Nanobody variants against fructose PTS transporter subunit IIA

The target is fructose PTS transporter subunit IIA from Rahnella.

Target sequence: MTLFSSQAINLSLRGRTQAEILHELAEMAAGLGKINNPKIFAQALTVRELHGSTGFGDGVALPHTRSACVTSPGILVARTAHPVTWNASDDEPVSCWLCLMIPENGSDADTLLLSKLCRKMVNPDFIAALKTRDEHGIVELIFNAIS

Starting nanobody, numbered sequentially along the chain: EVQLVESGGGLVQPGGSLRLSCAASGRITRNFVMAWYRQAPGKGRELVAGISAGGRTKYADSVKGRFTISRDNAKNTLYLQMNSLRPEDTAVYYCAANANLLDFDLSLRESDQDYWGQGTLVTVSS

Co-folded model of the target and the binder:
């Protein structure tokens, strides 16, 4: 029942479009056993983006969903070398993703932990760390944010 | 630096309408959860309505059907349309914001808000 581990990190995504990135995030989640249907999960993330881009600015976005296809709550961290258009609030492309997921019947406690993490996105030091640290540094960053 | 500046308050008769505005600046962007709170004389501050970056809304039971929260992301401005006003709606109205953009949690507890405006007075009186 782990929210996050180094296995949830992929710093070498290959997608060039939002749809391709969301697909890769779904494949990561499936590989961790967090979701039971990658296509439905990618669709849920897409629907969330259509409600209003999760691009915070400074090259970071926060794709997220609560969905019946999520079997346990989870966090993914991913980056690309090739920035991708995301309609972010500063109109800059995105190269770093913090993806959050929760089951449809997920607990209030899990929801609060993910909210606590999300609120760190206003801190420029947190954003800079998320964009530049290696896998071990990212694990430390996330664990400190949700403790 | 973050600022929230409310406007549009005033004196109105019962049954009347007012539209409040809250201009957000600094690091408050279209990705923030925004909300209206109010504080009547001698009372605690209470939620009126909240809206997520994605447009999901929540209203206090006392204002449902009469008040509408909305936002204009291009202008970075939050609105509250208040119709069918009653004397018990008299209060100082505050704009608030927090960085929780999760559609499954609006973070609308008073303690969850990261930024507050100074407030605008609404008086409903004949």
């Amino acid at each position: 029942m782990t929210l996050f581990s180094s296995q949830a990190i992929n710093l070498s995504l290959r997608g060039r479009t939002q749809a391709e990135i969301l697909h890769e995030l779904a494949e990561m989640a499936a590989g961790l056993g967090k979701i039971n249907n990658p296509k439905i999960f990618a669709q849920a993330l897409t629907v969330r983006e259509l409600h209003g881009s999760t691009g915070f600015g400074d090259g970071v976005a926060l794709p997220h969903t609560r969905s019946a296809c999520v079997t346990s709550p989870g966090i993914l961290v991913a980056r690309t070398a090739h920035p991708v258009t995301w309609n972010a609030s500063d109109d800059e492309p995105v190269s770093c993703w913090l993806c959050l997921m929760i089951p449809e019947n997920g607990s209030d406690a899990d929801t609060l932990l993910l909210s606590k993490l999300c609120r760190k996105m206003v801190n420029p030091d947190f954003i800079a760390a998320l964009k530049t640290r290696d896998e071990h540094g990212i694990v430390e960053l996330i664990f400190n944010a949700i403790s | 630096e973050v600022q929230l500046v409310e406007s549009g308050g005033g004196l109105v008769q019962p049954g009347g309408s007012l539209r409040l505005s809250c201009a957000a600046s600094g690091r408050i962007t279209r990705n923030f959860v925004m909300a209206w709170y109010r504080q009547a004389p001698g009372k605690g501050r209470e939620l009126v309505a909240g809206i997520s970056a994605g447009g999901r809304t929540k209203y206090a039971d006392s204002v449902k059907g009469r008040f509408t929260i909305s936002r204009d992301n291009a202008k970075n401005t939050l609105y509250l349309q208040m119709n069918s006003l009653r004397p018990e709606d008299t209060a100082v109205y505050y704009c608030a914001a927090n960085a929780n953009l999760l559609d499954f949690d609006l973070s609308l507890r008073e303690s969850d808000q990261d930024y507050w405006g100074q407030g605008t007075l609404v008086t409903v009186s004949s």

Every structure and binding outcome here is predicted by computation, and none is measured.

1. What happens if the binder takes Leu102 to Ile, Asp103 to Trp and Asp112 to Gln, all in CDR3? Leu102 sits among the target's His64, Leu100, Leu114, Ser115 and Cys118, while Asp103 and Asp112 form salt bridges with target Arg48 and Arg119, respectively. Prediction: affinity is lower than for the starting design, which remains the baseline. The variant has no reliable placement on the target, so contacts cannot explain the loss.

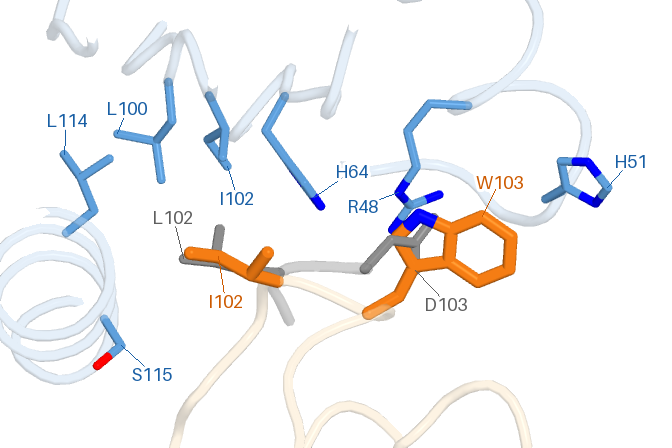
Leu102 to Ile and Asp103 to Trp, with old side chains gray, new ones orange and target residues, including Arg48, His64 and Leu114, blue. Here and below, any dashes link polar atoms that lie close in one sampled model; the discussion ignores those that don't recur across predictions.

2. How do Leu102 to Gln and Asp105 to His fare? Leu102 occupies the pocket by target Leu114, and Asp105 touches target Thr111 and hydrogen-bonds to Ser115. Prediction: the variant comes out behind. Its bound arrangement is uncertain, but a polar amide may suit that largely nonpolar pocket poorly.

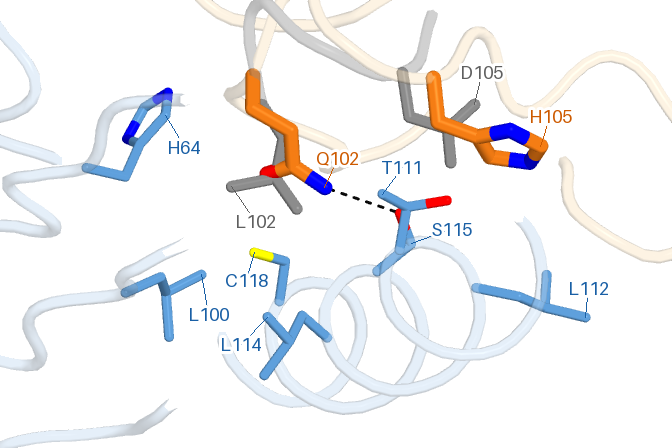
Leu102 to Gln and Asp105 to His, with target Thr111, Leu114 and Ser115.

3. What follows from Gly54 to Val in CDR2 and Leu101 to Val in CDR3? Gly54 grazes target His51, while Leu101 rests on target Phe56 and makes backbone hydrogen bonds to Arg48 and His64. Prediction: a large gain, and this becomes the baseline. Val54 packs against target His51, and Val101 meets target Leu62 and Cys118, keeping the Arg48 bond but not the His64 bond. Filling the space beside His51 plausibly helps, though this variant alone cannot separate the mutations.

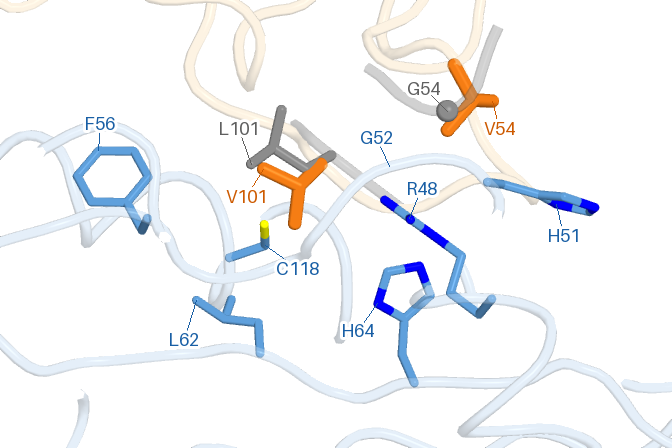
Gly54 to Val and Leu101 to Val, with target Arg48, His51, Leu62 and Cys118.

4. What about Asn100 to Tyr, Val101 to His and Asp112 to Ile? Asn100 hydrogen-bonds to target Ser115, Val101 touches target Leu62 and Cys118, and Asp112 pairs with target Arg119. Prediction: affinity is much lower. The new side chains touch target Ser115, His64 and Leu112, respectively, but the hydrogen bonds and salt bridge at these positions disappear. Packing alone probably cannot replace them.

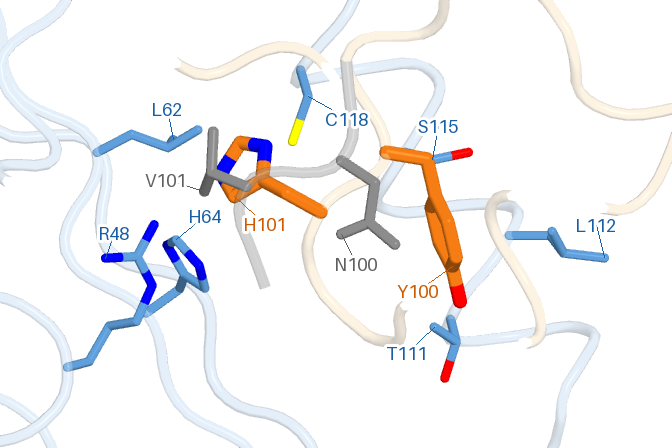
Asn100 to Tyr and Val101 to His near target His64 and Ser115, with the baseline overlaid on the variant.

5. What is the effect of Ile28 to Thr and Thr29 to Ile in CDR1? Ile28 has no lasting target contact, and Thr29 lies against target Ser89. Prediction: affinity is about unchanged, and the baseline stays. Thr28 brushes Ser89 and Ile29 has no consistent partner. Binder Arg30 takes up the packing on Ser89, which may compensate.

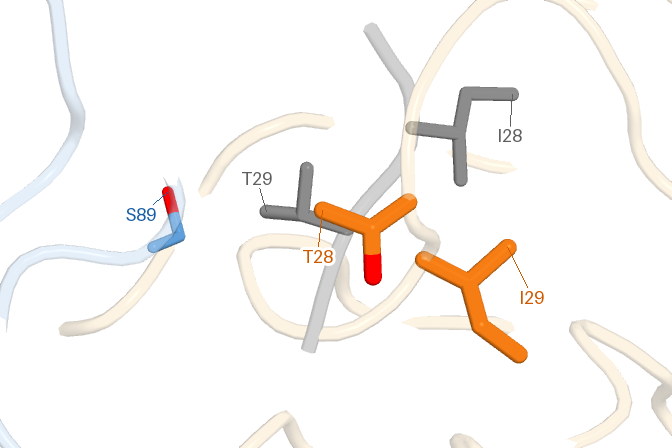
Ile28 to Thr and Thr29 to Ile, with target Ser89.

6. How does the binder respond to Arg30 to Tyr and Asp105 to Leu? Arg30 hydrogen-bonds to the backbone of target Asn87, and Asp105 bonds to target Ser115. Prediction: it falls far behind. Tyr30 leans on target Ser89 and Leu105 on target Thr111, but neither hydrogen bond survives, suggesting that at least one of these sites needs its polar link.

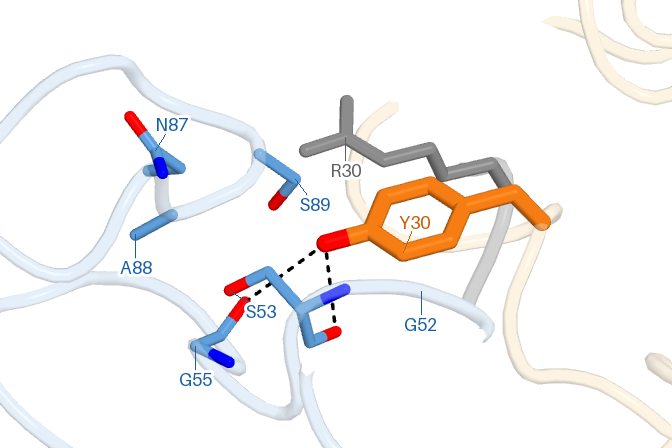
Arg30 to Tyr, with target Asn87, Ala88 and Ser89.

7. What do Asn98 to Ser, Asp105 to Asn and Asp114 to Tyr do in CDR3? Asn98 touches target Arg119, Asp105 holds target Thr111 and Ser115, and Asp114 touches target Val122. Prediction: a large loss. Ser98 and Asn105 make no stable contact, while Tyr114 lies against Arg119. Removing two negative charges near this arginine-bearing helix may contribute.

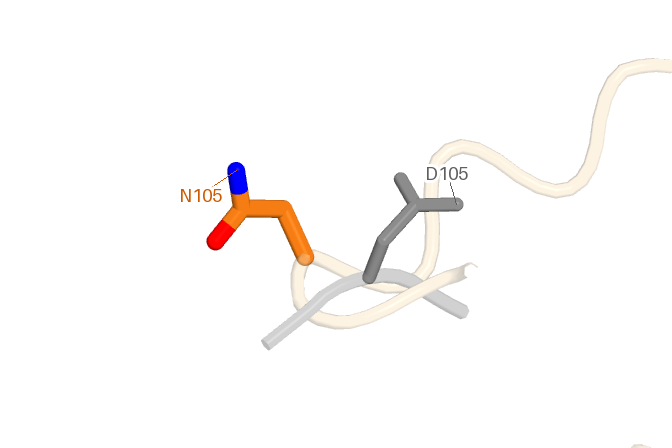
Asp105 to Asn, with the baseline overlaid on the variant and no target residues drawn.

8. Where do Val54 to Lys and Asp105 to Thr leave the design? Val54 covers target His51, and Asp105 bonds to target Ser115. Prediction: far behind the baseline. No dependable complex emerges. Lysine may be a poor substitute for compact nonpolar packing, or threonine may fail to reproduce the aspartate's bond.

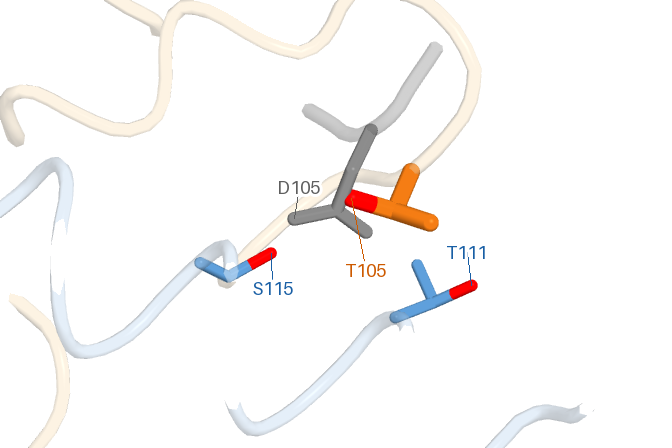
Asp105 to Thr, with target Thr111 and Ser115.

9. What comes of Phe104 to Tyr and Asp112 to Ser? In CDR3, Phe104 nestles among the target's His64, Thr65, Arg66, Ile102, Thr111 and Leu114, and Asp112 pairs with target Arg119. Prediction: affinity drops sharply. Tyr104 no longer settles against the target, and Ser112 only skims Arg119. The pocket may not accommodate an added hydroxyl, although the missing salt bridge could matter as much.

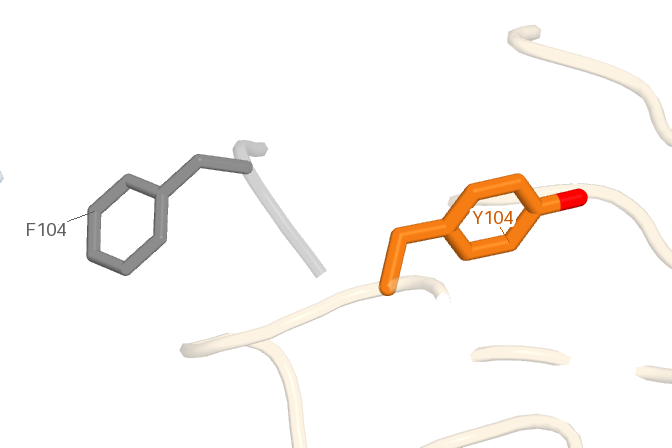
Phe104 to Tyr, with the baseline superimposed on the variant and no target residues drawn.

10. How do Thr29 to His, Arg30 to Asn and Phe104 to Ser compare with the baseline? Thr29 touches target Ser89, Arg30 bonds to target Asn87, and Phe104 fills the pocket beside target His64. Prediction: affinity is far lower. His29 reaches target Phe56 and Ser89, while Asn30 only grazes target Gly52 and Ser53. Ser104 hydrogen-bonds to target Arg66 but gives up the ring's other contacts, probably a poor trade.

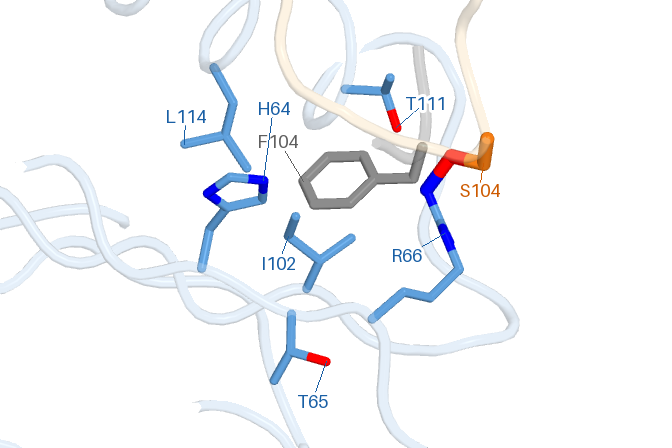
Phe104 to Ser, with target His64, Arg66, Ile102 and Leu114.

11. What if Ile28 to Thr and Thr29 to Ile come with Val101 to Leu? Ile28 has no regular partner, Thr29 touches target Ser89, and Val101 touches target Leu62 and Cys118 while its backbone bonds to Arg48. Prediction: the variant comes out ahead, and all three mutations enter the baseline. The CDR1 pair behaves much as in variant 5, while the restored Leu101 meets target Thr54 and regains its backbone bond to His64. Since the pair alone is neutral, leucine likely supplies the gain, perhaps by seating the loop better. That also points to Val54 as the helpful mutation in variant 3.

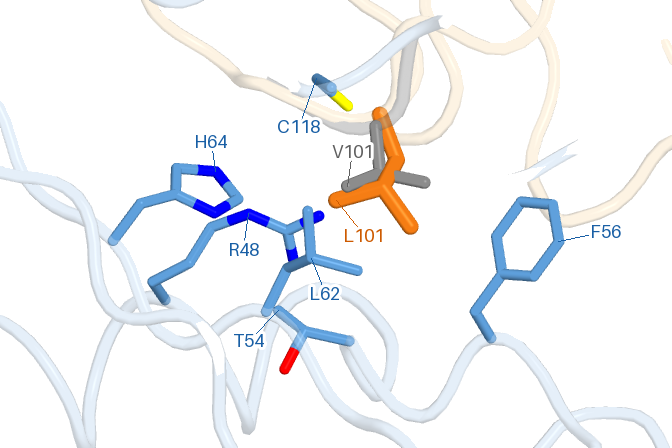
Val101 to Leu, with target Arg48, Thr54 and His64.

12. What results from Val54 to Ile and Asp103 to Asn? Val54 touches target His51. Asp103 rests on target Arg48, without a salt bridge in this baseline, and its backbone bonds to target His64. Prediction: affinity is higher, and both mutations join the baseline. Ile54 and Asn103 keep the same partners, and binder Asp114 gains a salt bridge with target Arg119. Isoleucine may cover His51 more fully, and position 103 appears not to need a charge, but neither mutation is tested alone.

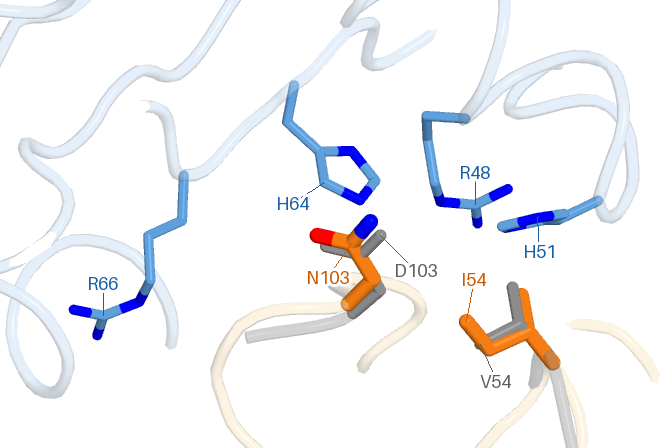
Val54 to Ile and Asp103 to Asn, with target Arg48, His51 and His64.

13. How do Asn31 to Gly and Leu101 to Tyr affect binding? In CDR1, Asn31 touches target Phe56 and bonds to its backbone, while Leu101 contacts target Arg48, Thr54 and His64. Prediction: a heavy loss. The binder's position is unresolved. Glycine removes a hydrogen-bonding side chain, and tyrosine may be too bulky here.

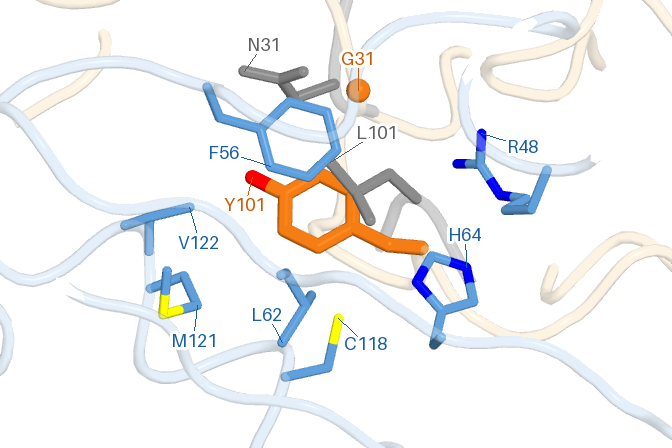
Asn31 to Gly and Leu101 to Tyr, with target Arg48, Phe56 and His64.

14. What happens with Asn98 to Gln and Asn103 to Tyr? Asn98 lies against target Arg119, and Asn103 contacts target Arg48 and His64. Prediction: the variant trails by a wide margin. There is no trustworthy structure to inspect, but larger side chains could crowd these sites, consistent with the loss involving Trp103 in variant 1.

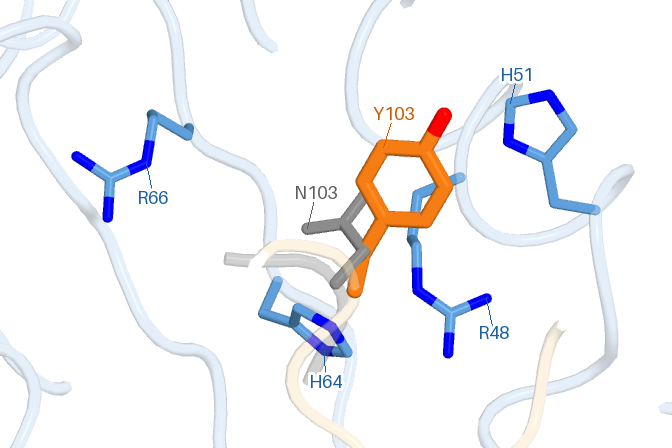
Asn103 to Tyr, with target Arg48, His51, His64 and Arg66.

15. What about Arg30 to Ser and Phe104 to Asp? Arg30 contacts target Asn87 and Ser89, and Phe104 sits in the pocket lined by target Ile102 and Leu114. Prediction: much lower affinity. No convincing binding mode appears. Burying a charge in that pocket is probably costly, and serine may be too short to reach Asn87.

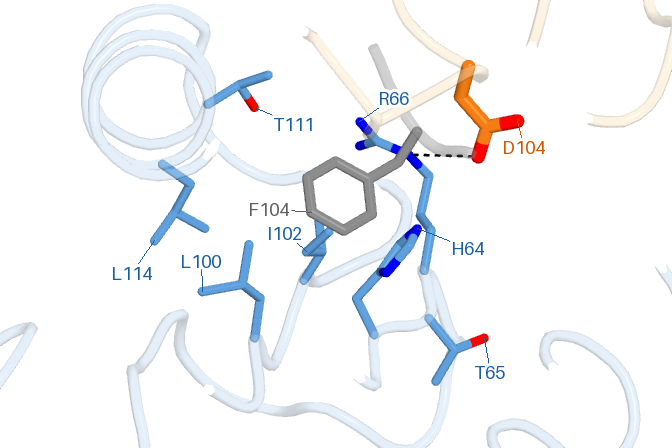
Phe104 to Asp, with target His64, Arg66, Ile102 and Leu114.

16. How do Asn100 to Asp, Leu102 to Tyr and Asp112 to Asn fare? Asn100 bonds to target Ser115, Leu102 fills the pocket by target Leu114 and Cys118, and Asp112 pairs with target Arg119. Prediction: the loss is large. The complex is too uncertain to assign contacts, but tyrosine may overfill the pocket, and neutral Asn112 cannot form a salt bridge.

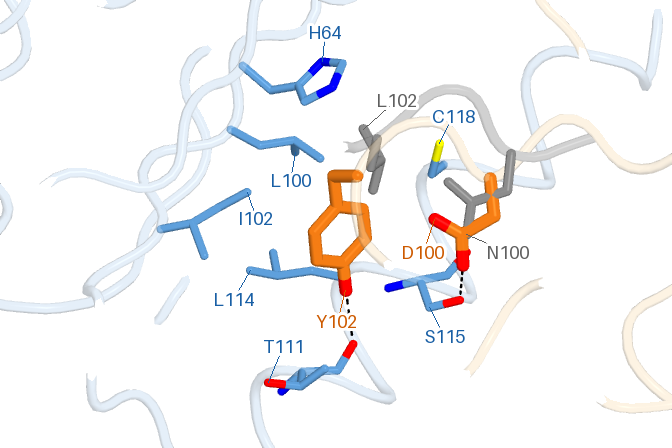
Asn100 to Asp and Leu102 to Tyr, with target Leu114, Ser115 and Cys118.

Variant 12 is the best design overall, with predicted affinity far higher than the start and a confidently modelled interface. Its net mutations are Ile28 to Thr, Thr29 to Ile, Gly54 to Ile and Asp103 to Asn.

Final sequence: EVQLVESGGGLVQPGGSLRLSCAASGRTIRNFVMAWYRQAPGKGRELVAGISAIGRTKYADSVKGRFTISRDNAKNTLYLQMNSLRPEDTAVYYCAANANLLNFDLSLRESDQDYWGQGTLVTVSS

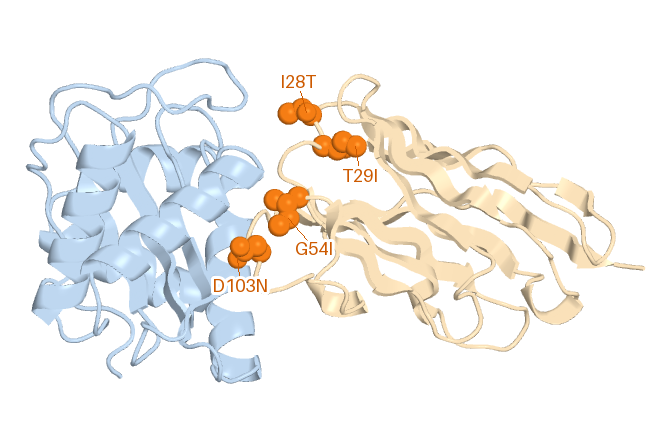
The final complex, with the target pale blue, the binder pale orange and side chains that differ from the start as orange spheres.

For this target, the predictions favor a nonpolar CDR3 core: binder Leu102 and Phe104 between the target's His64 strand and Leu114 helix, with Leu101 supplying backbone bonds to target Arg48 and His64. They also favor a branched nonpolar residue at binder position 54 against target His51, and a compact polar residue such as Asn at 103. Around this core, the favored designs keep hydrogen bonds from binder Arg30 and Asn31 to target loops, and from binder Asn100 and Asp105 to target Ser115. In the best design, binder Asp112 and Asp114 both pair with target Arg119.

The predictions disfavor aromatic residues at binder positions 100 to 103, and every tested replacement of Leu102, Phe104, Asp105 or Asp112, even conservative ones. Those mutations always come with others, so the cost of each alone remains an inference.